Changing a minibinder against a bacterial protein tyrosine phosphatase

Our target is a bacterial protein tyrosine phosphatase, with this sequence: MIRILFVCTGNIFRSRFAEEVFNHLCKTKNVNATAFSAGLQVGKYRQRKMYKPALIELKRLEIIPSRSDEDSIHINDIDISIYDQIICMDRQEHKPMVDSNQFLSSYAIKYWDIVDMPKVSSQISLPKCYKKVDELVKQLH

The minibinder starts from this sequence: GESPADQILREAEGFEPPIRAKIRIVVSGGRKALAEQGDSPDAYEVFLEDADFRVRMLSEEHDGPEAQAQLRAMRERVARLLAEVKAQ

Backbone model:
């Protein structure tokens, strides 16, 4: 089974959405892969639950989230050695955070370009994220 | 009537300049997205949730009593706008 870790800053928005979409698409397309998500700076926001725009978009896509009631998780609090790919949502935002985290220095990290609000509105980031996840699932099929 | 984006901008005119500037950024981006992606009730809800989140973050960054009062008033406005969009 292929294991993917999606990573953003707070683990309330982009990485949570990517996780839910990935797992849904793998299930419906019979791809033997699973995803989890974590954050590089959990605690930066008081909010720990999934961000409502992500829930709104999942509902529009008819995806029932499996972990919407769970709190955000800091990447240092999980065993990342079990993941085949570690994907940070936005290179510009996340590469400095990864470079300053000594627990990540030995891991190959992939970077996307899914920019957080307010710089890019969630209405634009959510469909872009879906497309990137869908492309990844197709590559694993 | 006055659009939700215009209501937010009008209220923010009296806010402290760094707060006002950050509110203008989230509204400008959201307005552009509504024009390009469509302005369905769900799209407006996402726009207003982005605005609410920005105001909540500003409340965590600015401790002054005047900033807190301004940001609390804006949160109340966004909550009313959300209720109106959901009632459509």

Every structure and every change in binding described here comes from computation, and none has been measured.

We begin with Leu34Lys, which is computed to be strongly unfavorable against the starting design, our reference. Leu34 sits in the binder's second helix and rests against Gln123 of the target, whereas lysine makes no lasting contact with the target. The likely cost is trading a compact, nonpolar side chain for a flexible, charged one that finds no partner.

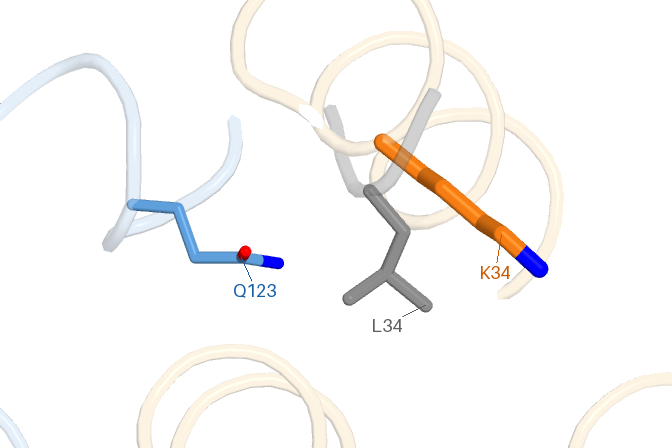
Leu34Lys beside target Gln123, with the old side chain in gray, the new one in orange and the target in blue. Dashes in these pictures mark polar contacts in a single prediction; only those that persist from model to model count as bonds in the text.

Arg56His, in the binder's third helix, is also computed to be strongly unfavorable. Arginine donates a hydrogen bond to target Gln47; the shorter histidine gives that up and lies against target Tyr51. Some contacts appear elsewhere, including a salt bridge from binder Glu49 to target Lys52, but binder Glu45 and Val46 come away from target Ile56. Arginine's reach may help hold the whole helix in place.

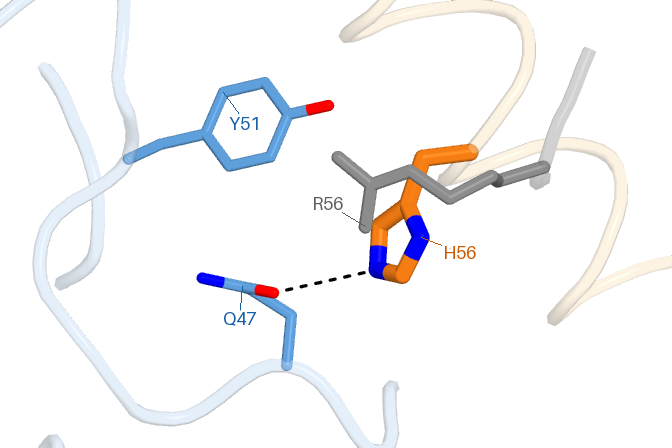
Arg56His with target Gln47 and Tyr51.

For Phe53Asn, the computed effect is heavily unfavorable. The phenylalanine, also in the third helix, nestles among target Ile12, Tyr45, Tyr51 and Met117. With asparagine, the binder can no longer be placed reliably on the target. We can infer that this hydrophobic and aromatic patch needs a broad ring, which a small polar amide cannot supply.

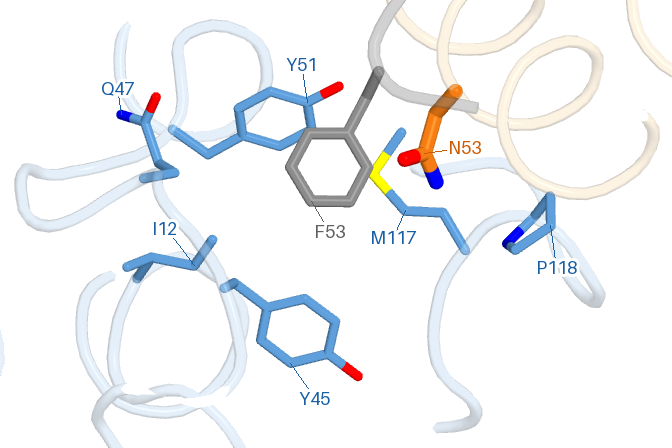
Phe53Asn among target Ile12, Tyr45, Gln47, Tyr51, Met117 and Pro118.

Next comes Ala33Thr, computed to be very unfavorable. Ala33, in the second helix, fits against target Gln123 and Ile124, and with threonine the binder's position becomes uncertain. Perhaps there is room for only a methyl group here. Threonine also branches right next to the backbone, which suits a helix less well.

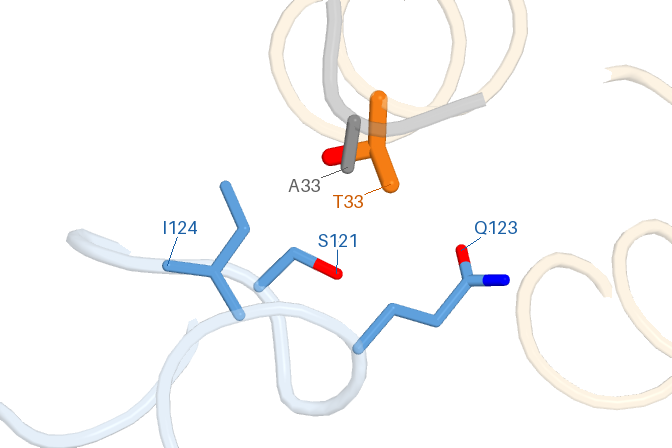
Ala33Thr near target Ser121, Gln123 and Ile124.

Val26Ser is computed to be sharply unfavorable. From the second helix, valine presses against the ring of target Pro118, which serine only grazes. In the third helix, binder Val46 also loses target Pro53 and Ser122, and binder Asp50 loses a backbone hydrogen bond with target Tyr51. A proline ring offers mostly nonpolar surface, so valine is plausibly a better partner than a small hydroxyl group.

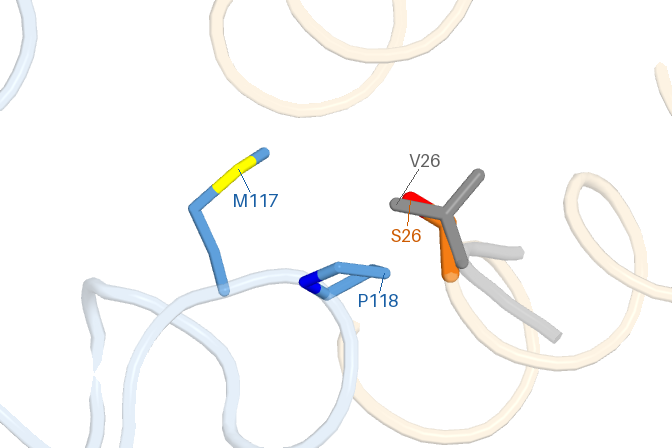
Val26Ser with target Met117 and Pro118.

Back at binder position 34, Leu34Ile is computed to be unfavorable, though less so than lysine. Isoleucine has leucine's size and hydrophobicity but branches earlier, and the contact with target Gln123 dwindles to a light touch. Together, these variants suggest that nonpolar character helps here and that shape matters too.

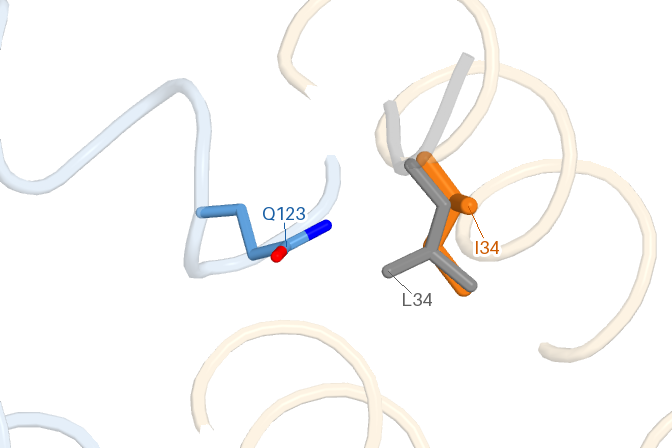
Leu34Ile beside target Gln123.

The computation finds Gly38Asp strongly unfavorable. Gly38 lies in the loop after the binder's second helix and just brushes target Gln123; with aspartate, no dependable binding arrangement emerges. So faint a contact hardly explains the result. Glycine can adopt backbone angles that are costly for other residues, and this loop may need that freedom.

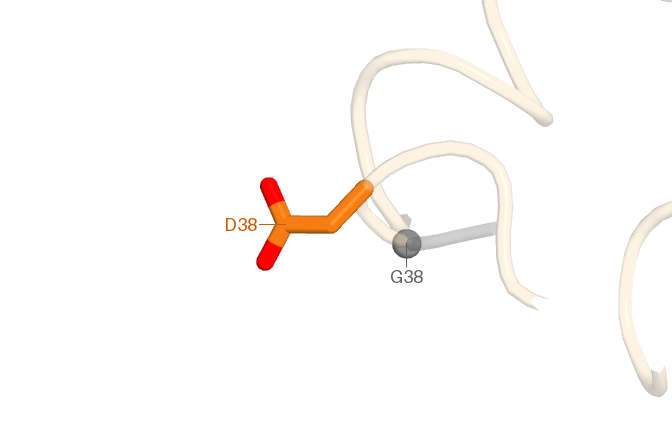
Gly38Asp, laid onto the earlier design's pose, with no target residue near enough to draw.

Gly29Ala is computed to be favorable. This glycine sits within the second helix and only skims target Ser121. Alanine makes light contact along target Pro118, Lys119, Val120 and Ser121, and binder Gly38 gains a backbone hydrogen bond with target Gln123. The methyl group probably fills a little space against the target's loop, and alanine generally stabilizes a helix better than glycine does. We keep Gly29Ala, and this variant becomes the reference.

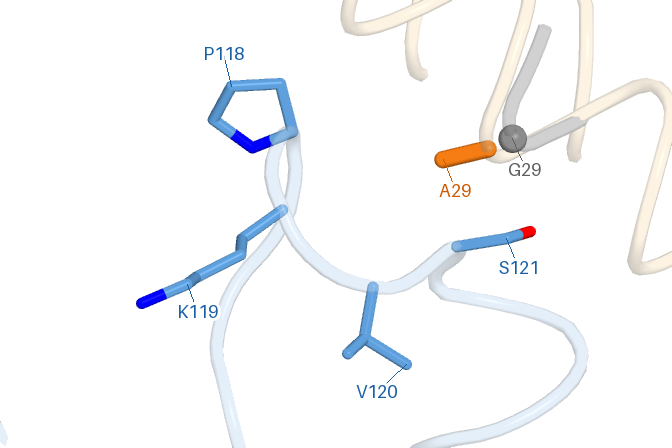
Gly29Ala alongside target Pro118, Lys119, Val120 and Ser121.

Against that new reference, Leu34Glu is computed to be strongly unfavorable. Leucine by now touches target Gln123 only lightly, and glutamate has no persistent target contact. Binder Ala29 settles against target Ser121, but the hydrogen bond from binder Gly38 disappears. Since either charge fares badly at position 34, despite leucine's modest contact, leucine may also be supporting the binder's own fold.

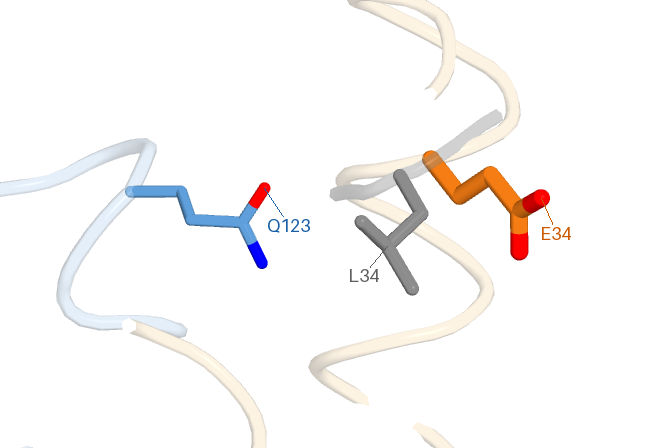
Leu34Glu beside target Gln123.

With Ala43Phe, in the third helix, the computed outcome is unfavorable. The ring makes fuller contact with target Gln123 than alanine does. However, binder Ala33 loses its contact with that glutamine, and the hydrogen bond from binder Gly38 gives way to one from binder Gln37. The added bulk seems to disturb the surrounding fit, so a larger contact at one position need not improve the whole.

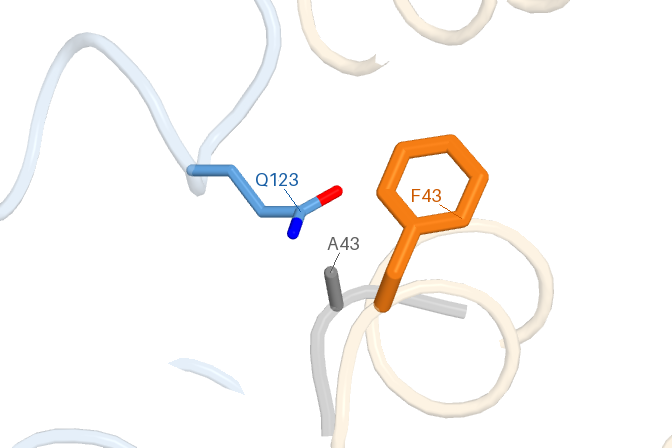
Ala43Phe beside target Gln123.

Gly38Leu is computed to be unfavorable as well. The loop loses the backbone hydrogen bond between this position and target Gln123, and leucine finds no stable hold on the target. New contacts with that glutamine from binder Leu34 and Gln37 do not make up the difference. Both a charged and a nonpolar replacement do worse here, consistent with a loop that prefers glycine's backbone.

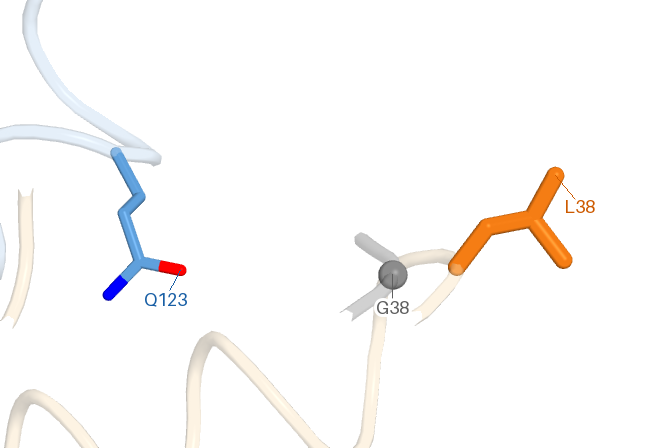
Gly38Leu near target Gln123.

Now consider Asp50Glu, which is computed to be favorable. In the middle of the third helix, aspartate hydrogen-bonds with target Tyr51 and Ser122 and lies against target Met117. Glutamate, longer by a methylene, lets go of Tyr51 and Met117. It rests against target Pro53 and Ser121 and hydrogen-bonds to Ser121 and to both the side chain and backbone of Ser122. The extra reach appears to seat the carboxylate better among the serines, where a target helix begins and backbone amides can welcome a negative charge.

The effects spread along the binder. Its Ala43 takes over from Gly38 in making a backbone hydrogen bond with target Gln123, and its Glu61 gains a hydrogen bond and packing with target Tyr45, while its Glu49 loses a backbone hydrogen bond with target Tyr51. The benefit may therefore belong to the rearrangement as a whole. The reference now carries Gly29Ala + Asp50Glu.

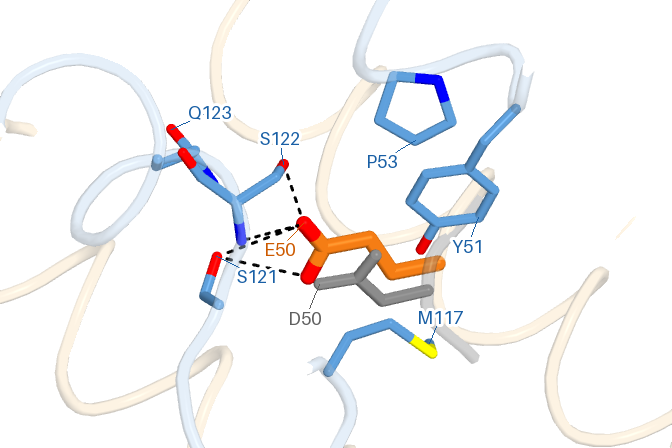
Asp50Glu with target Tyr51, Pro53, Met117, Ser121, Ser122 and Gln123.

One position earlier, Glu49Asp is computed to be strongly unfavorable. Glutamate lies across target Lys52 and Pro53. Aspartate stays with Lys52 and forms a salt bridge to it, but loses Pro53. Binder Glu45 also pairs with that lysine and leaves target Ile56. Exposed salt bridges often contribute little in water, and here they apparently cannot repay the lost packing.

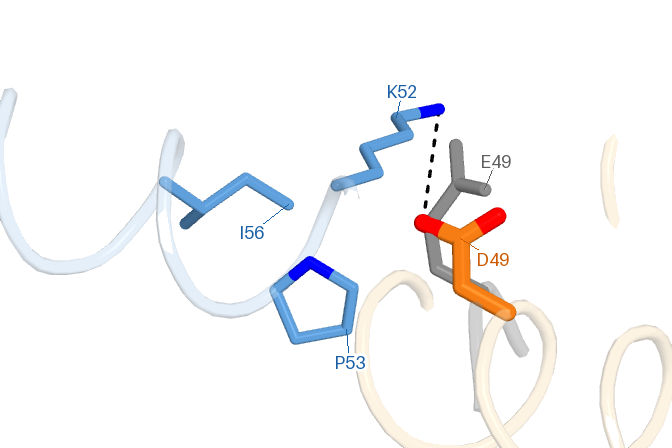
Glu49Asp with target Lys52, Pro53 and Ile56.

At the same position, Glu49Phe is likewise computed to be very unfavorable. The ring keeps target Lys52 and Pro53 and adds target Ile56, while binder Glu45 again loses Ile56. The contacts alone do not explain so large a penalty. One reading is that the site wants both length and negative charge near the lysine: aspartate lacks the length, and phenylalanine lacks the charge.

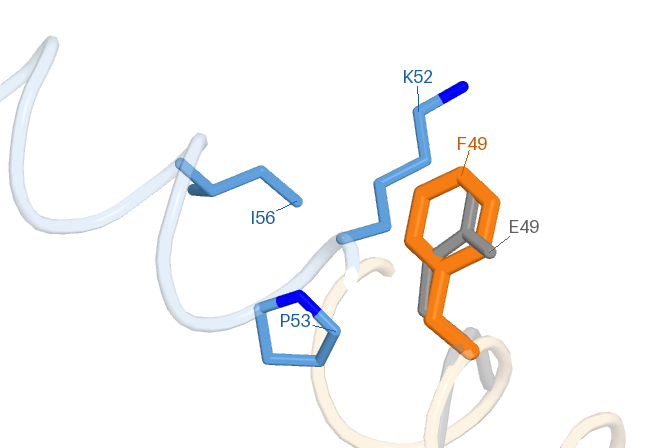
Glu49Phe with target Lys52, Pro53 and Ile56.

Ala83Glu is computed to be neutral. This position is in the binder's fourth helix, and neither side chain engages the target. An added charge away from the interface appears to be tolerated, and the reference stays as it is.

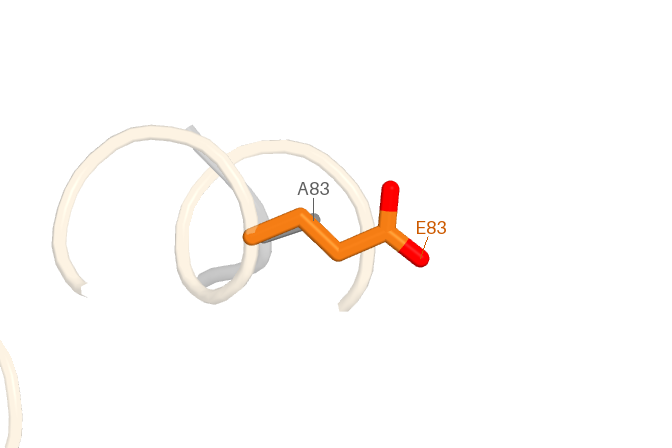
Ala83Glu, with no target residue close enough to draw.

For Lys22Gln, in the second helix, the computation shows essentially no change. Lysine has no regular contact with the target, and glutamine just reaches target Pro118. Binder Glu45 slips off target Ile56 here too, which suggests that this loss alone does not account for the penalties at position 49. We retain the lysine.

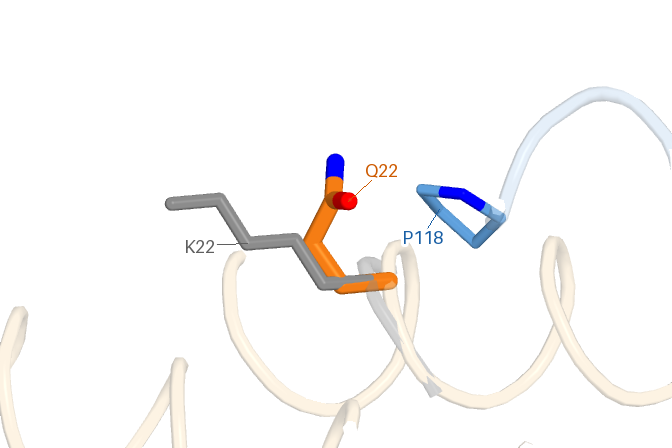
Lys22Gln near target Pro118.

Phe53Tyr is computed to make little difference. In the current reference, phenylalanine sits against target Ile12, Gln47, Tyr51 and Met117, and tyrosine keeps those same partners without adding a hydrogen bond. Set beside the asparagine variant, this points to the aromatic ring as the feature that matters. Phenylalanine stays.

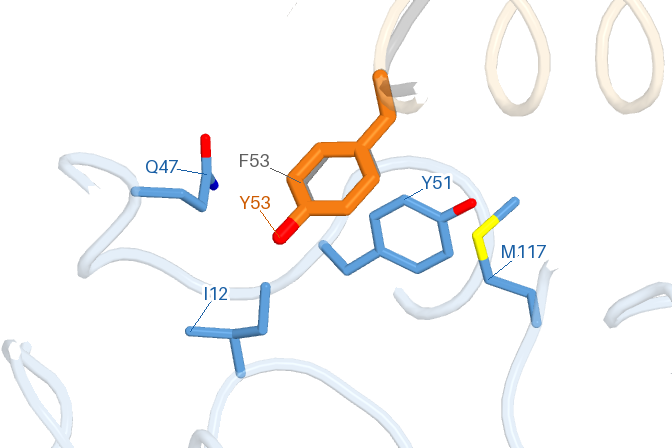
Phe53Tyr among target Ile12, Gln47, Tyr51 and Met117.

Gln37Met, at the end of the second helix, is computed to be about neutral. Both side chains only graze target Gln123 and Ile124. At this edge of the interface, a polar and a nonpolar side chain of similar length seem interchangeable, and the change is not kept.

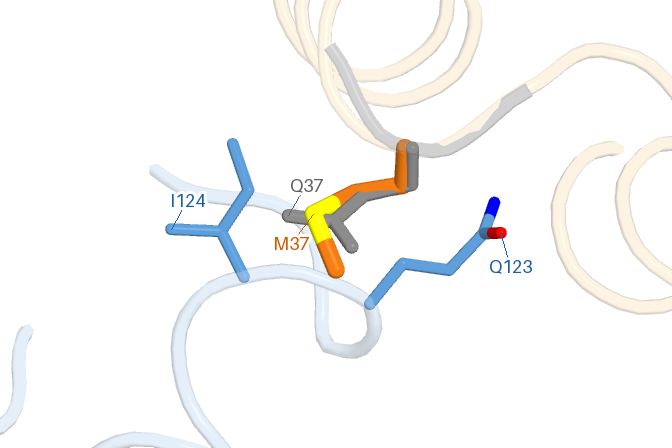
Gln37Met near target Gln123 and Ile124.

The best design overall is thus Gly29Ala + Asp50Glu. It is predicted to bind better than the starting design, with a confidently modelled interface, and has this sequence: GESPADQILREAEGFEPPIRAKIRIVVSAGRKALAEQGDSPDAYEVFLEEADFRVRMLSEEHDGPEAQAQLRAMRERVARLLAEVKAQ

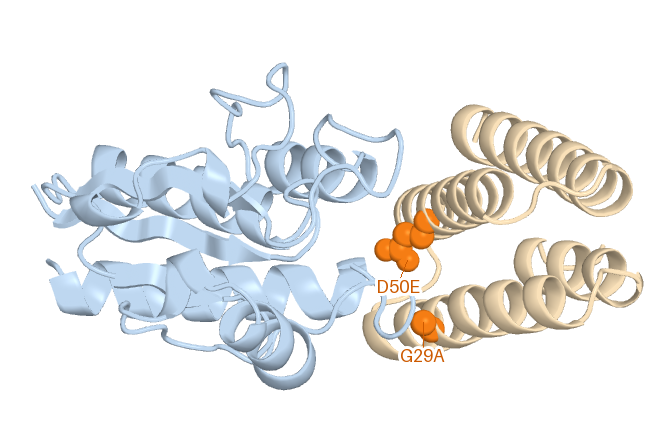
The whole final complex, with the target in pale blue, the binder in pale orange and the side chains that differ from the start as orange spheres.

So what does this target want from a binder? Along the third helix, the predictions favor an aromatic ring at position 53, either phenylalanine or tyrosine, against target Ile12, Tyr51 and Met117. They favor glutamate at 50 to reach target Ser121 and Ser122, glutamate at 49 across target Lys52 and Pro53, and arginine at 56 to reach target Gln47. Binder Val46, Met57, Glu60 and Glu61 extend the modelled interface, though no variant tests them.

Against the target's stretch from Pro118 to Ile124, the predictions favor compact nonpolar side chains on the binder: valine at 26, leucine at 34 and alanine at 29, 33 and 43, with glycine kept in the loop at 38. Positions 22, 37 and 83 tolerate the replacements tried. The predictions argue against small polar residues at 26 and 53, charge at 34, extra bulk at 33, 38 and 43, and shorter side chains at 49 and 56, even when a change brings a new salt bridge.